Side-chain substitutions in a nanobody against a bacterial acetyltransferase

The target is a putative GCN5-related N-acetyltransferase from bacteria, possibly one domain of the full protein.

Target sequence: MRIRDYRPSDAPVLAQIYARSVRGIGPRFYTPEQVEAWAALAPTVERVREAYGDGRVALVAVDDDDRPVGFSDVEPDGHINFLYCAPEAAGRGTMSALVDLLEDRAAALGYPRLHVEASEAARPFLLRRGFTLVARRELRIGDVPIHNYAMEKWLGNGRE

Starting nanobody: QVQLQESGGGLVQAGGSLRLSCAASGRTSSYPAMAWFRQTPGKEREFVAAINMIDGITLYADSVKGRLTISRGNAKNTVSLQMNVLKPDDTAVYYCAAGRRLMKKDYAYWGQGTQVTVSS

The two are predicted to dock like this:
Amino acid sequence: MRIRDYRPSDAPVLAQIYARSVRGIGPRFYTPEQVEAWAALAPTVERVREAYGDGRVALVAVDDDDRPVGFSDVEPDGHINFLYCAPEAAGRGTMSALVDLLEDRAAALGYPRLHVEASEAARPFLLRRGFTLVARRELRIGDVPIHNYAMEKWLGNGRE
Amino acid sequence: QVQLQESGGGLVQAGGSLRLSCAASGRTSSYPAMAWFRQTPGKEREFVAAINMIDGITLYADSVKGRLTISRGNAKNTVSLQMNVLKPDDTAVYYCAAGRRLMKKDYAYWGQGTQVTVSS
């Protein structure tokens, strides 16, 4: 498993990873109705290409055949929009590798802080990576109430 | 640049209802998160609710407890706040805001506000 930059040809597989990840891990933390509402937010291929064509840092974890098994990104204001891995890649350090490289890239670009809206599934992982909880967020997808967490990590002390 | 215009404020008795509206114009496609905040004199602005105009996901402050509902309006680039079972504590100037993401603060563009007054 290795991490590389996103290519537009990855977009169909990344959209599939989103829905598969949500349906794979989501039931541990959310009701079936919540999982389906969340999975239905999977981006279209066009939406992935539009988002990842804006110059942000976009990273893809790939297997030995260069097939995507996970992905994440960071926008210029330090926002992580996606952090997902395929069910078959869970428990193999894929998420850790993605976040480690994102942090290195963000630090090299001078970003002082990362921030993300983490699910219950991502929250303990991000806590172990040094993110802190900012707030619980009460959302609705259509009529389905669901929650996640605003979390952040400061990338050093900045200037002295 | 996004311009925001609120409407629908007024005087209402406790237990009553109001519907606020906000119309956005300008570069609205870059700022799909639309929100309502409120402010009473001498206090900081308080987040009420937000909606992402692209996917319809909503975010609510705990303080509104299901009495207030944000939705996309019928007109393009319009958001509404349905306010039910109003209490005197809901008296405030209500502001519409626009930003890039659903957040409880740090929105980029703001309207002038509309007064809501709830009498007992």

The site comprises the target's strand from Arg136 to Ile141, the loop residue Gly142, Leu41 in a helix, and a polar patch of Glu75, Asp77, His79, His115 and Glu117. Numbering is sequential along each chain and follows no antibody scheme. Every structure and outcome here is computed, and none is measured. Each step alters the reference, the best design so far, and is compared with it.

1. The binder's Thr58, in CDR2, pairs its backbone with the target's Arg140. What does tyrosine in place of Thr58 do to predicted affinity? It leaves it about unchanged. Tyrosine keeps the pairing, lies against Arg140 and Gly142, and hydrogen-bonds to the Gly142 backbone. The binder's Ile54 also meets the target's Arg47, but Leu59 and Leu102 lose hold of the target's Arg137, which may cancel the gains.

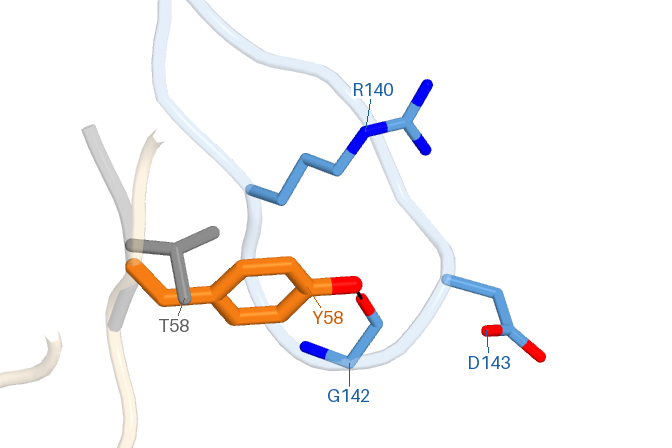
Tyrosine in place of Thr58 near target Arg140, Gly142 and Asp143, with the old side chain gray, the new one orange and the target blue. These views use one predicted model apiece and draw its polar contacts as dashes; the text goes by what most predictions agree on, which may be fewer bonds.

2. The binder's Lys105, in CDR3, has no lasting contact with the target. What is the likely effect of arginine in its place? Likely no real change. Arginine keeps the charge and finds no partner either.

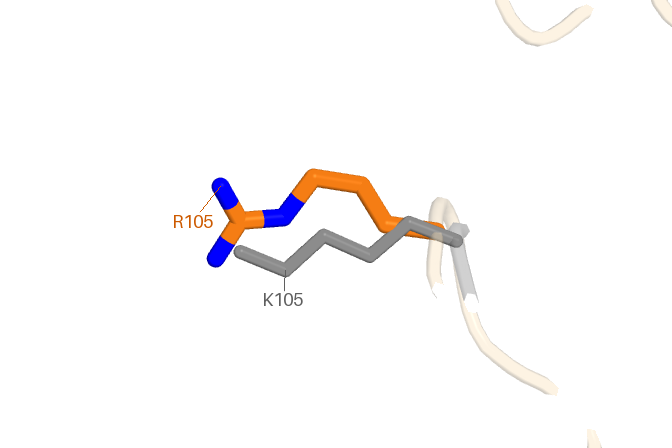
Arginine in place of Lys105, with no target residue close enough to draw.

3. The binder's Arg101, in CDR3, forms salt bridges with the target's Glu75 and Asp77 and rests against His79. Does glutamine in its place favor or disfavor binding? It is predicted to disfavor it strongly. The nanobody can no longer be placed reliably, probably because a neutral amide cannot replace a positive charge beside two carboxylates.

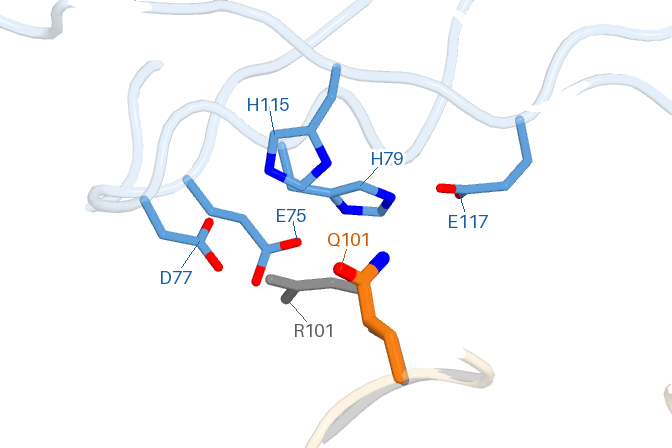
Glutamine in place of Arg101, overlaid on the earlier pose, with target Glu75, Asp77, His79, His115 and Glu117.

4. The binder's Ile54, in CDR2, makes no consistent contact. Suppose methionine takes its place: what happens to binding? Probably little change at all. This hydrophobic side chain also fails to engage the target, and the starting design remains the reference.

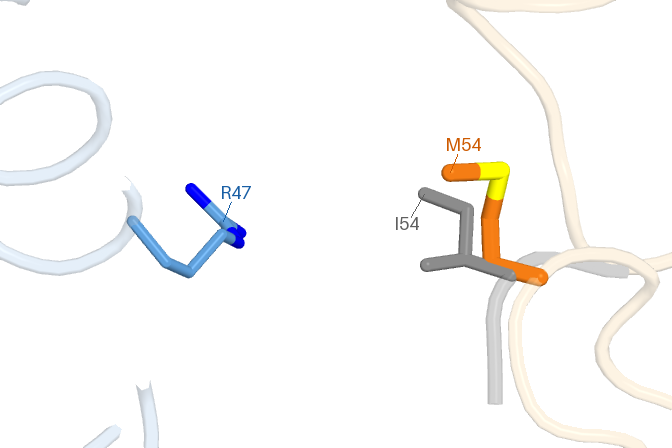
Methionine in place of Ile54, near target Arg47.

5. The binder's Thr58 still offers only its backbone to the target's Arg140. What does glutamine in its place do to predicted affinity? It raises it greatly, and this becomes the reference. Glutamine keeps the pairing, lies along Arg140 and hydrogen-bonds to the backbone of Gly142. Tyrosine makes similar contacts, so the advantage may be that a slimmer, flexible side chain adds them without disturbing others.

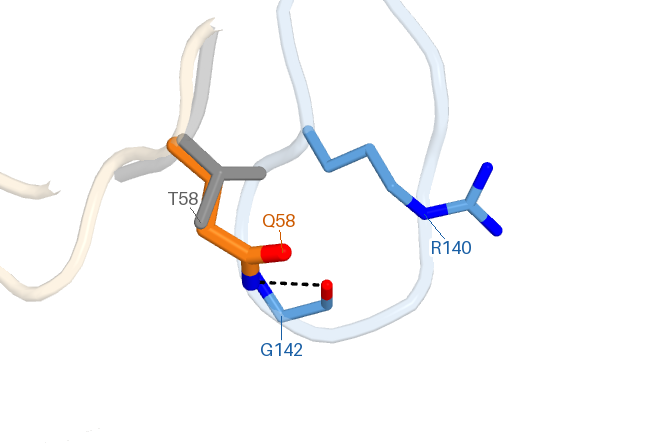
Glutamine in place of Thr58, with target Arg140 and Gly142.

6. The binder's Gly56, in CDR2, just grazes the target's Arg140. What is the likely effect of glutamine in its place? Likely no appreciable change. Glutamine only brushes Arg140 and Gly142, while the binder's Ile57 loses contact with the target's Leu139. Glycine stays.

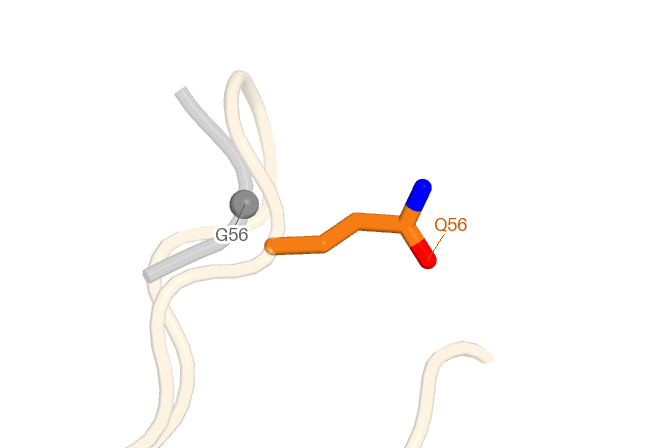
Glutamine in place of Gly56, with no target residue near enough to show.

7. The binder's Ile57, in CDR2, sits against the target's Leu41 and Leu139. Does tryptophan in its place favor or disfavor binding? It is expected to disfavor it heavily. No convincing bound arrangement emerges, which suggests that the indole is too large for this hydrophobic spot.

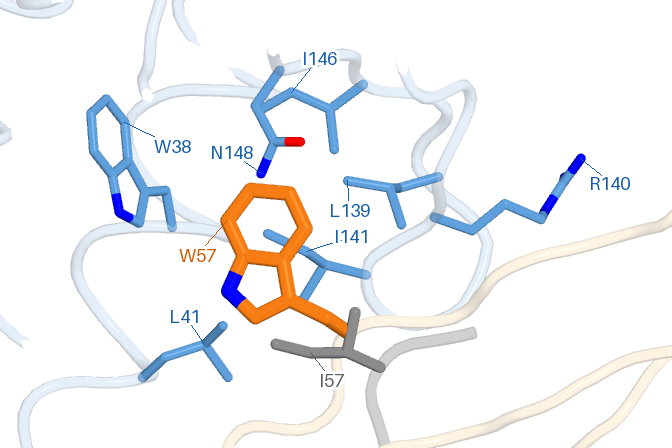
Tryptophan in place of Ile57, with target Trp38, Leu41, Leu139, Arg140, Ile141, Ile146 and Asn148.

8. In the current reference, the binder's Ile54 lightly touches the target's Arg47. Suppose arginine takes its place: what happens to binding? It likely improves, and the substitution is kept. The contacts do not explain why, since the new arginine lies near the like charge of Arg47, which would ordinarily repel it.

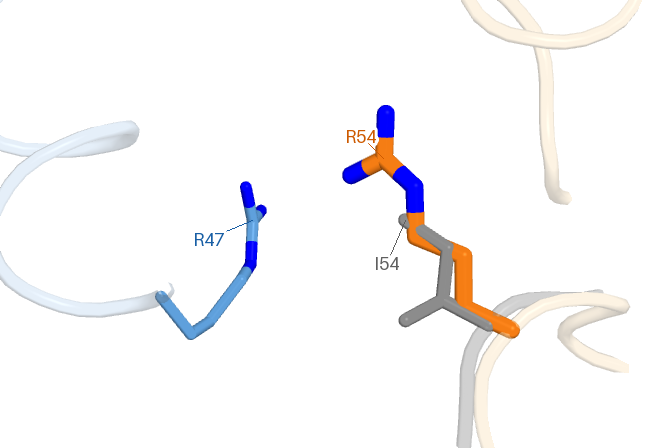
Arginine in place of Ile54, beside target Arg47.

9. The binder's Gln58 pairs with and lies along the target's Arg140, and bonds to the Gly142 backbone. What does threonine in its place do to predicted affinity, now that Arg54 is present? It lowers it sharply. Only the backbone pairing survives here, although the binder's Leu59 gains contact with the target's Glu138. Threonine appears too short to reach Gly142, so glutamine stays.

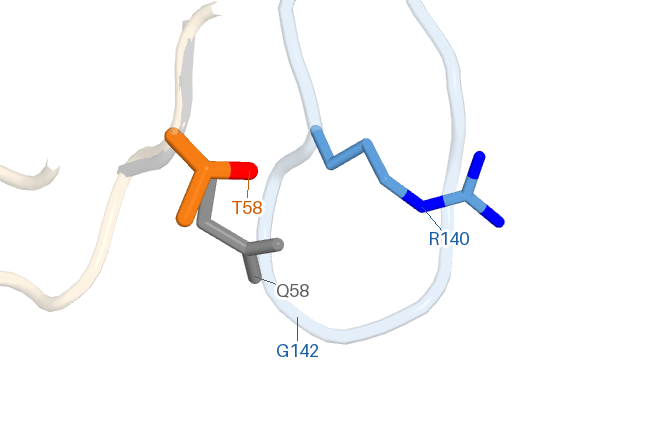
Threonine in place of Gln58, with target Arg140 and Gly142.

10. The binder's Arg101 bridges the target's Glu75 and Asp77, and both touches and hydrogen-bonds to His79. What is the likely effect of phenylalanine in its place? Likely a large loss in binding. The ring meets Asp77, His79 and His115, and the binder's Arg100 pairs with Asp77, while its Lys104 loses a bond to the target's Arg136 backbone. Aromatic contact seems a poor exchange for Arg101's salt bridges.

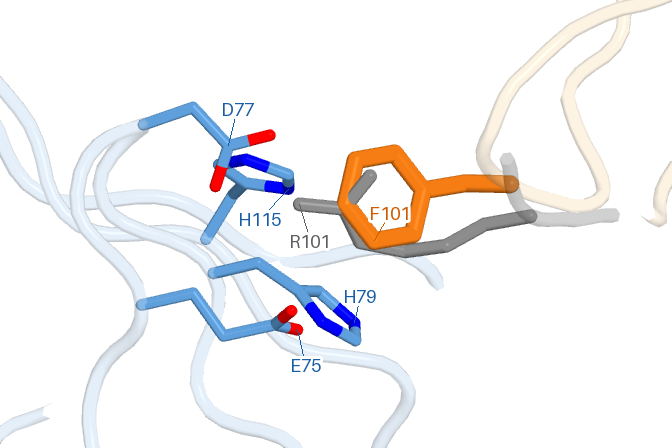
Phenylalanine in place of Arg101, with target Glu75, Asp77, His79 and His115.

11. The binder's Ile57 now rests on the target's Leu41 alone. Does valine in its place favor or disfavor binding? It is predicted to favor it, giving a new reference. Valine touches both Leu41 and Ile141. Together with the tryptophan result, this suggests a tight space where a compact hydrophobic group settles best.

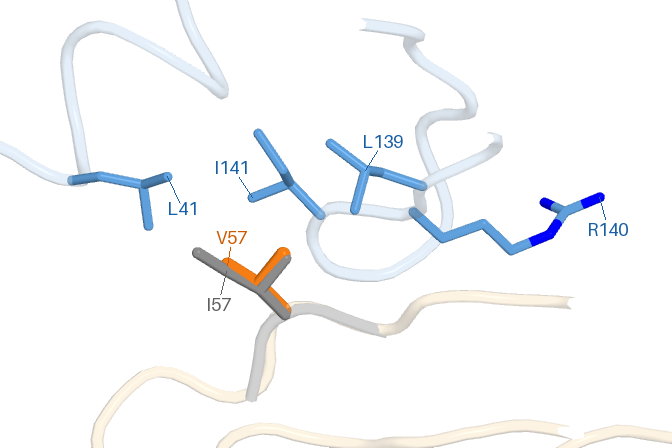
Valine in place of Ile57, with target Leu41, Leu139, Arg140 and Ile141.

12. The binder's Leu102, in CDR3, hydrogen-bonds through its backbone to the target's Arg137. Suppose aspartate takes its place: what happens to binding? It probably weakens a great deal. Yet the hydrogen bond persists and a salt bridge to Arg137 forms, so the contacts do not account for the loss. The cost of stripping water from a carboxylate is one possibility.

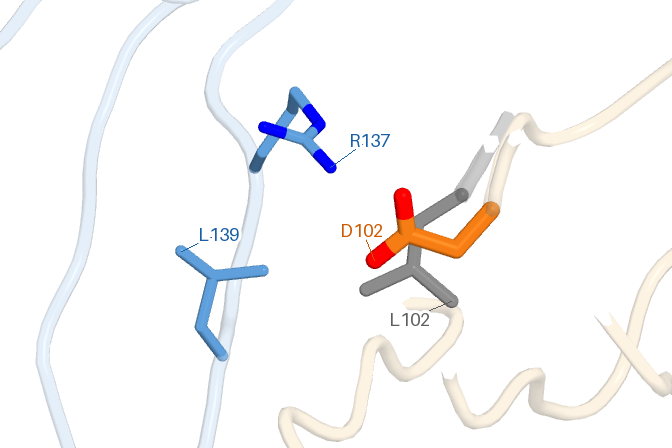
Aspartate in place of Leu102, with target Arg137 and Leu139.

13. The binder's Arg101 still engages the target's Glu75, Asp77 and His79. What does proline in its place do to predicted affinity? It lowers it severely. Proline touches only His115. The binder's Gln58 and Tyr60 lose their hydrogen bonds to the target's Gly142 and Glu138, and its Asp62 moves away from Glu138. Its Arg54 now bridges to the target's Glu75, bonds to Arg47 and nears Arg56. The nanobody seems to shift once its charged anchor is gone.

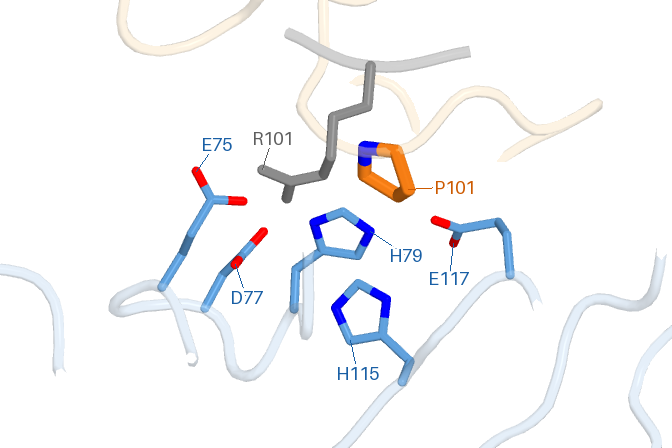
Proline in place of Arg101, with target Glu75, Asp77, His79, His115 and Glu117.

14. The binder's Met103, in CDR3, skims the target's His79, His115 and Glu117. What is the likely effect of glutamine in its place? Likely little difference. Glutamine holds no persistent contact, so methionine's light touches probably contribute little. The reference stands.

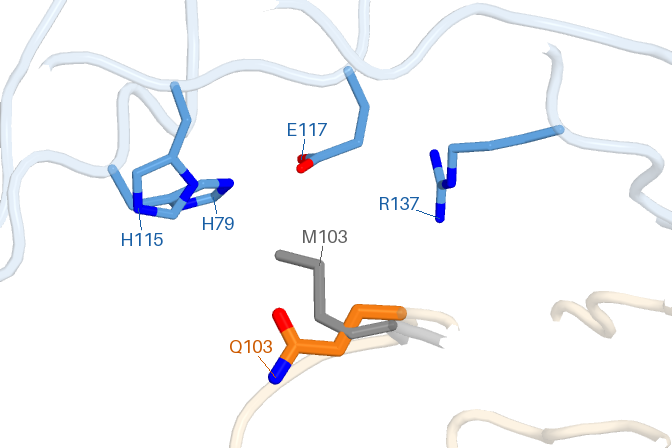
Glutamine in place of Met103, with target His79, His115, Glu117 and Arg137.

15. The binder's Leu59, in CDR2, nestles against the target's Arg137 and Leu139. Does glutamate in its place favor or disfavor binding? It is predicted to disfavor it markedly. Glutamate keeps both contacts and adds a salt bridge to Arg137, but the binder's Leu102 loses its backbone bond to that arginine. That loss, and a charge set against hydrophobic Leu139, may outweigh the new pair.

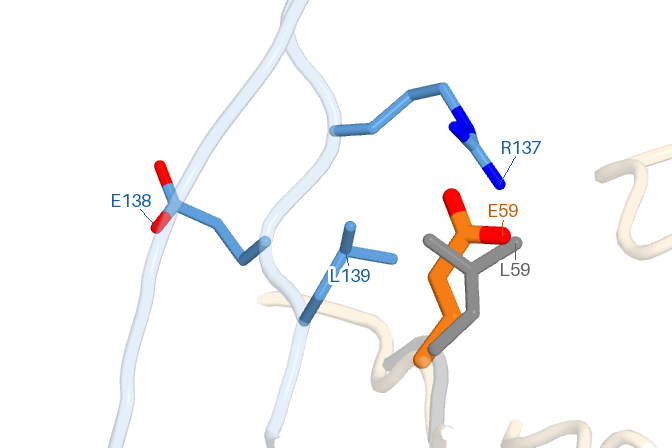
Glutamate in place of Leu59, with target Arg137, Glu138 and Leu139.

16. The binder's Arg101 spans the target's Glu75 and Asp77, next to His79. Suppose serine takes its place: what happens to binding? It probably weakens drastically. The position of the nanobody becomes uncertain, presumably because serine has neither the reach nor the charge to hold the two acids.

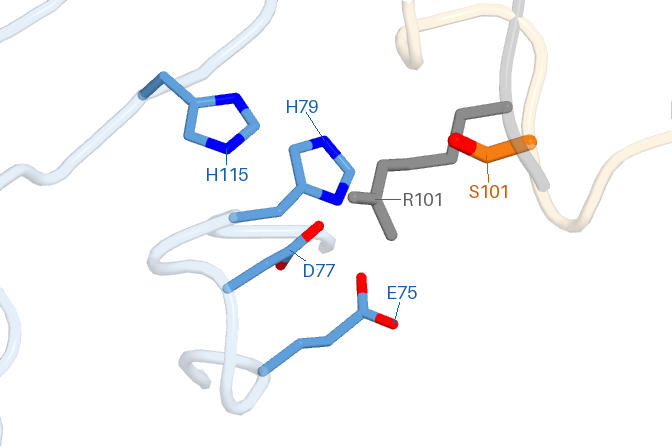
Serine in place of Arg101, with target Glu75, Asp77, His79 and His115.

The best design is the reference from step 11, carrying Arg54, Val57 and Gln58. It is predicted to bind far better than the starting nanobody, and its interface is modelled with confidence.

Final nanobody: QVQLQESGGGLVQAGGSLRLSCAASGRTSSYPAMAWFRQTPGKEREFVAAINMRDGVQLYADSVKGRLTISRGNAKNTVSLQMNVLKPDDTAVYYCAAGRRLMKKDYAYWGQGTQVTVSS

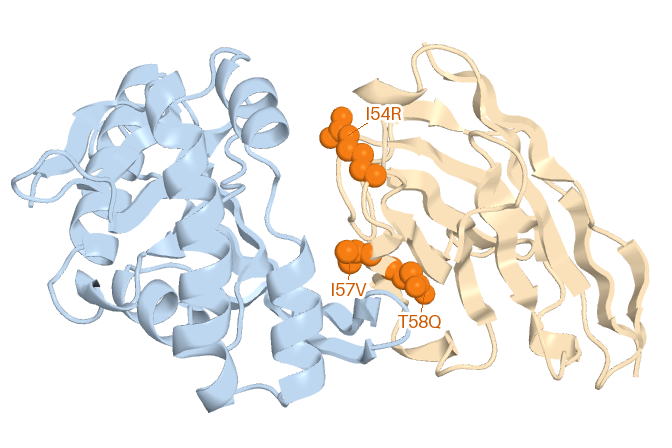
The whole final complex, with the target pale blue, the binder pale orange and the side chains that differ from the start as orange spheres.

The predictions favor a binder that holds this target in two places. At the acidic patch, they favor arginine at binder position 101, bridging the target's Glu75 and Asp77. Along the strand, they favor backbone pairing from binder positions 58 and 60 to the target's Arg140 and Glu138, with glutamine at 58 reaching Gly142. Beside that pairing, compact valine at 57 suits the target's Leu41 and Ile141, and leucine at 59 suits Arg137 and Leu139. Arginine at binder position 54 also helps, for reasons that remain unclear, while the substitutions tried at 56, 103 and 105 matter little.

The predictions argue against neutral replacements for the binder's Arg101, a bulky ring at 57 and a return to threonine at 58. They also disfavor acids in place of Leu59 or Leu102, even though each forms a salt bridge with the target's Arg137.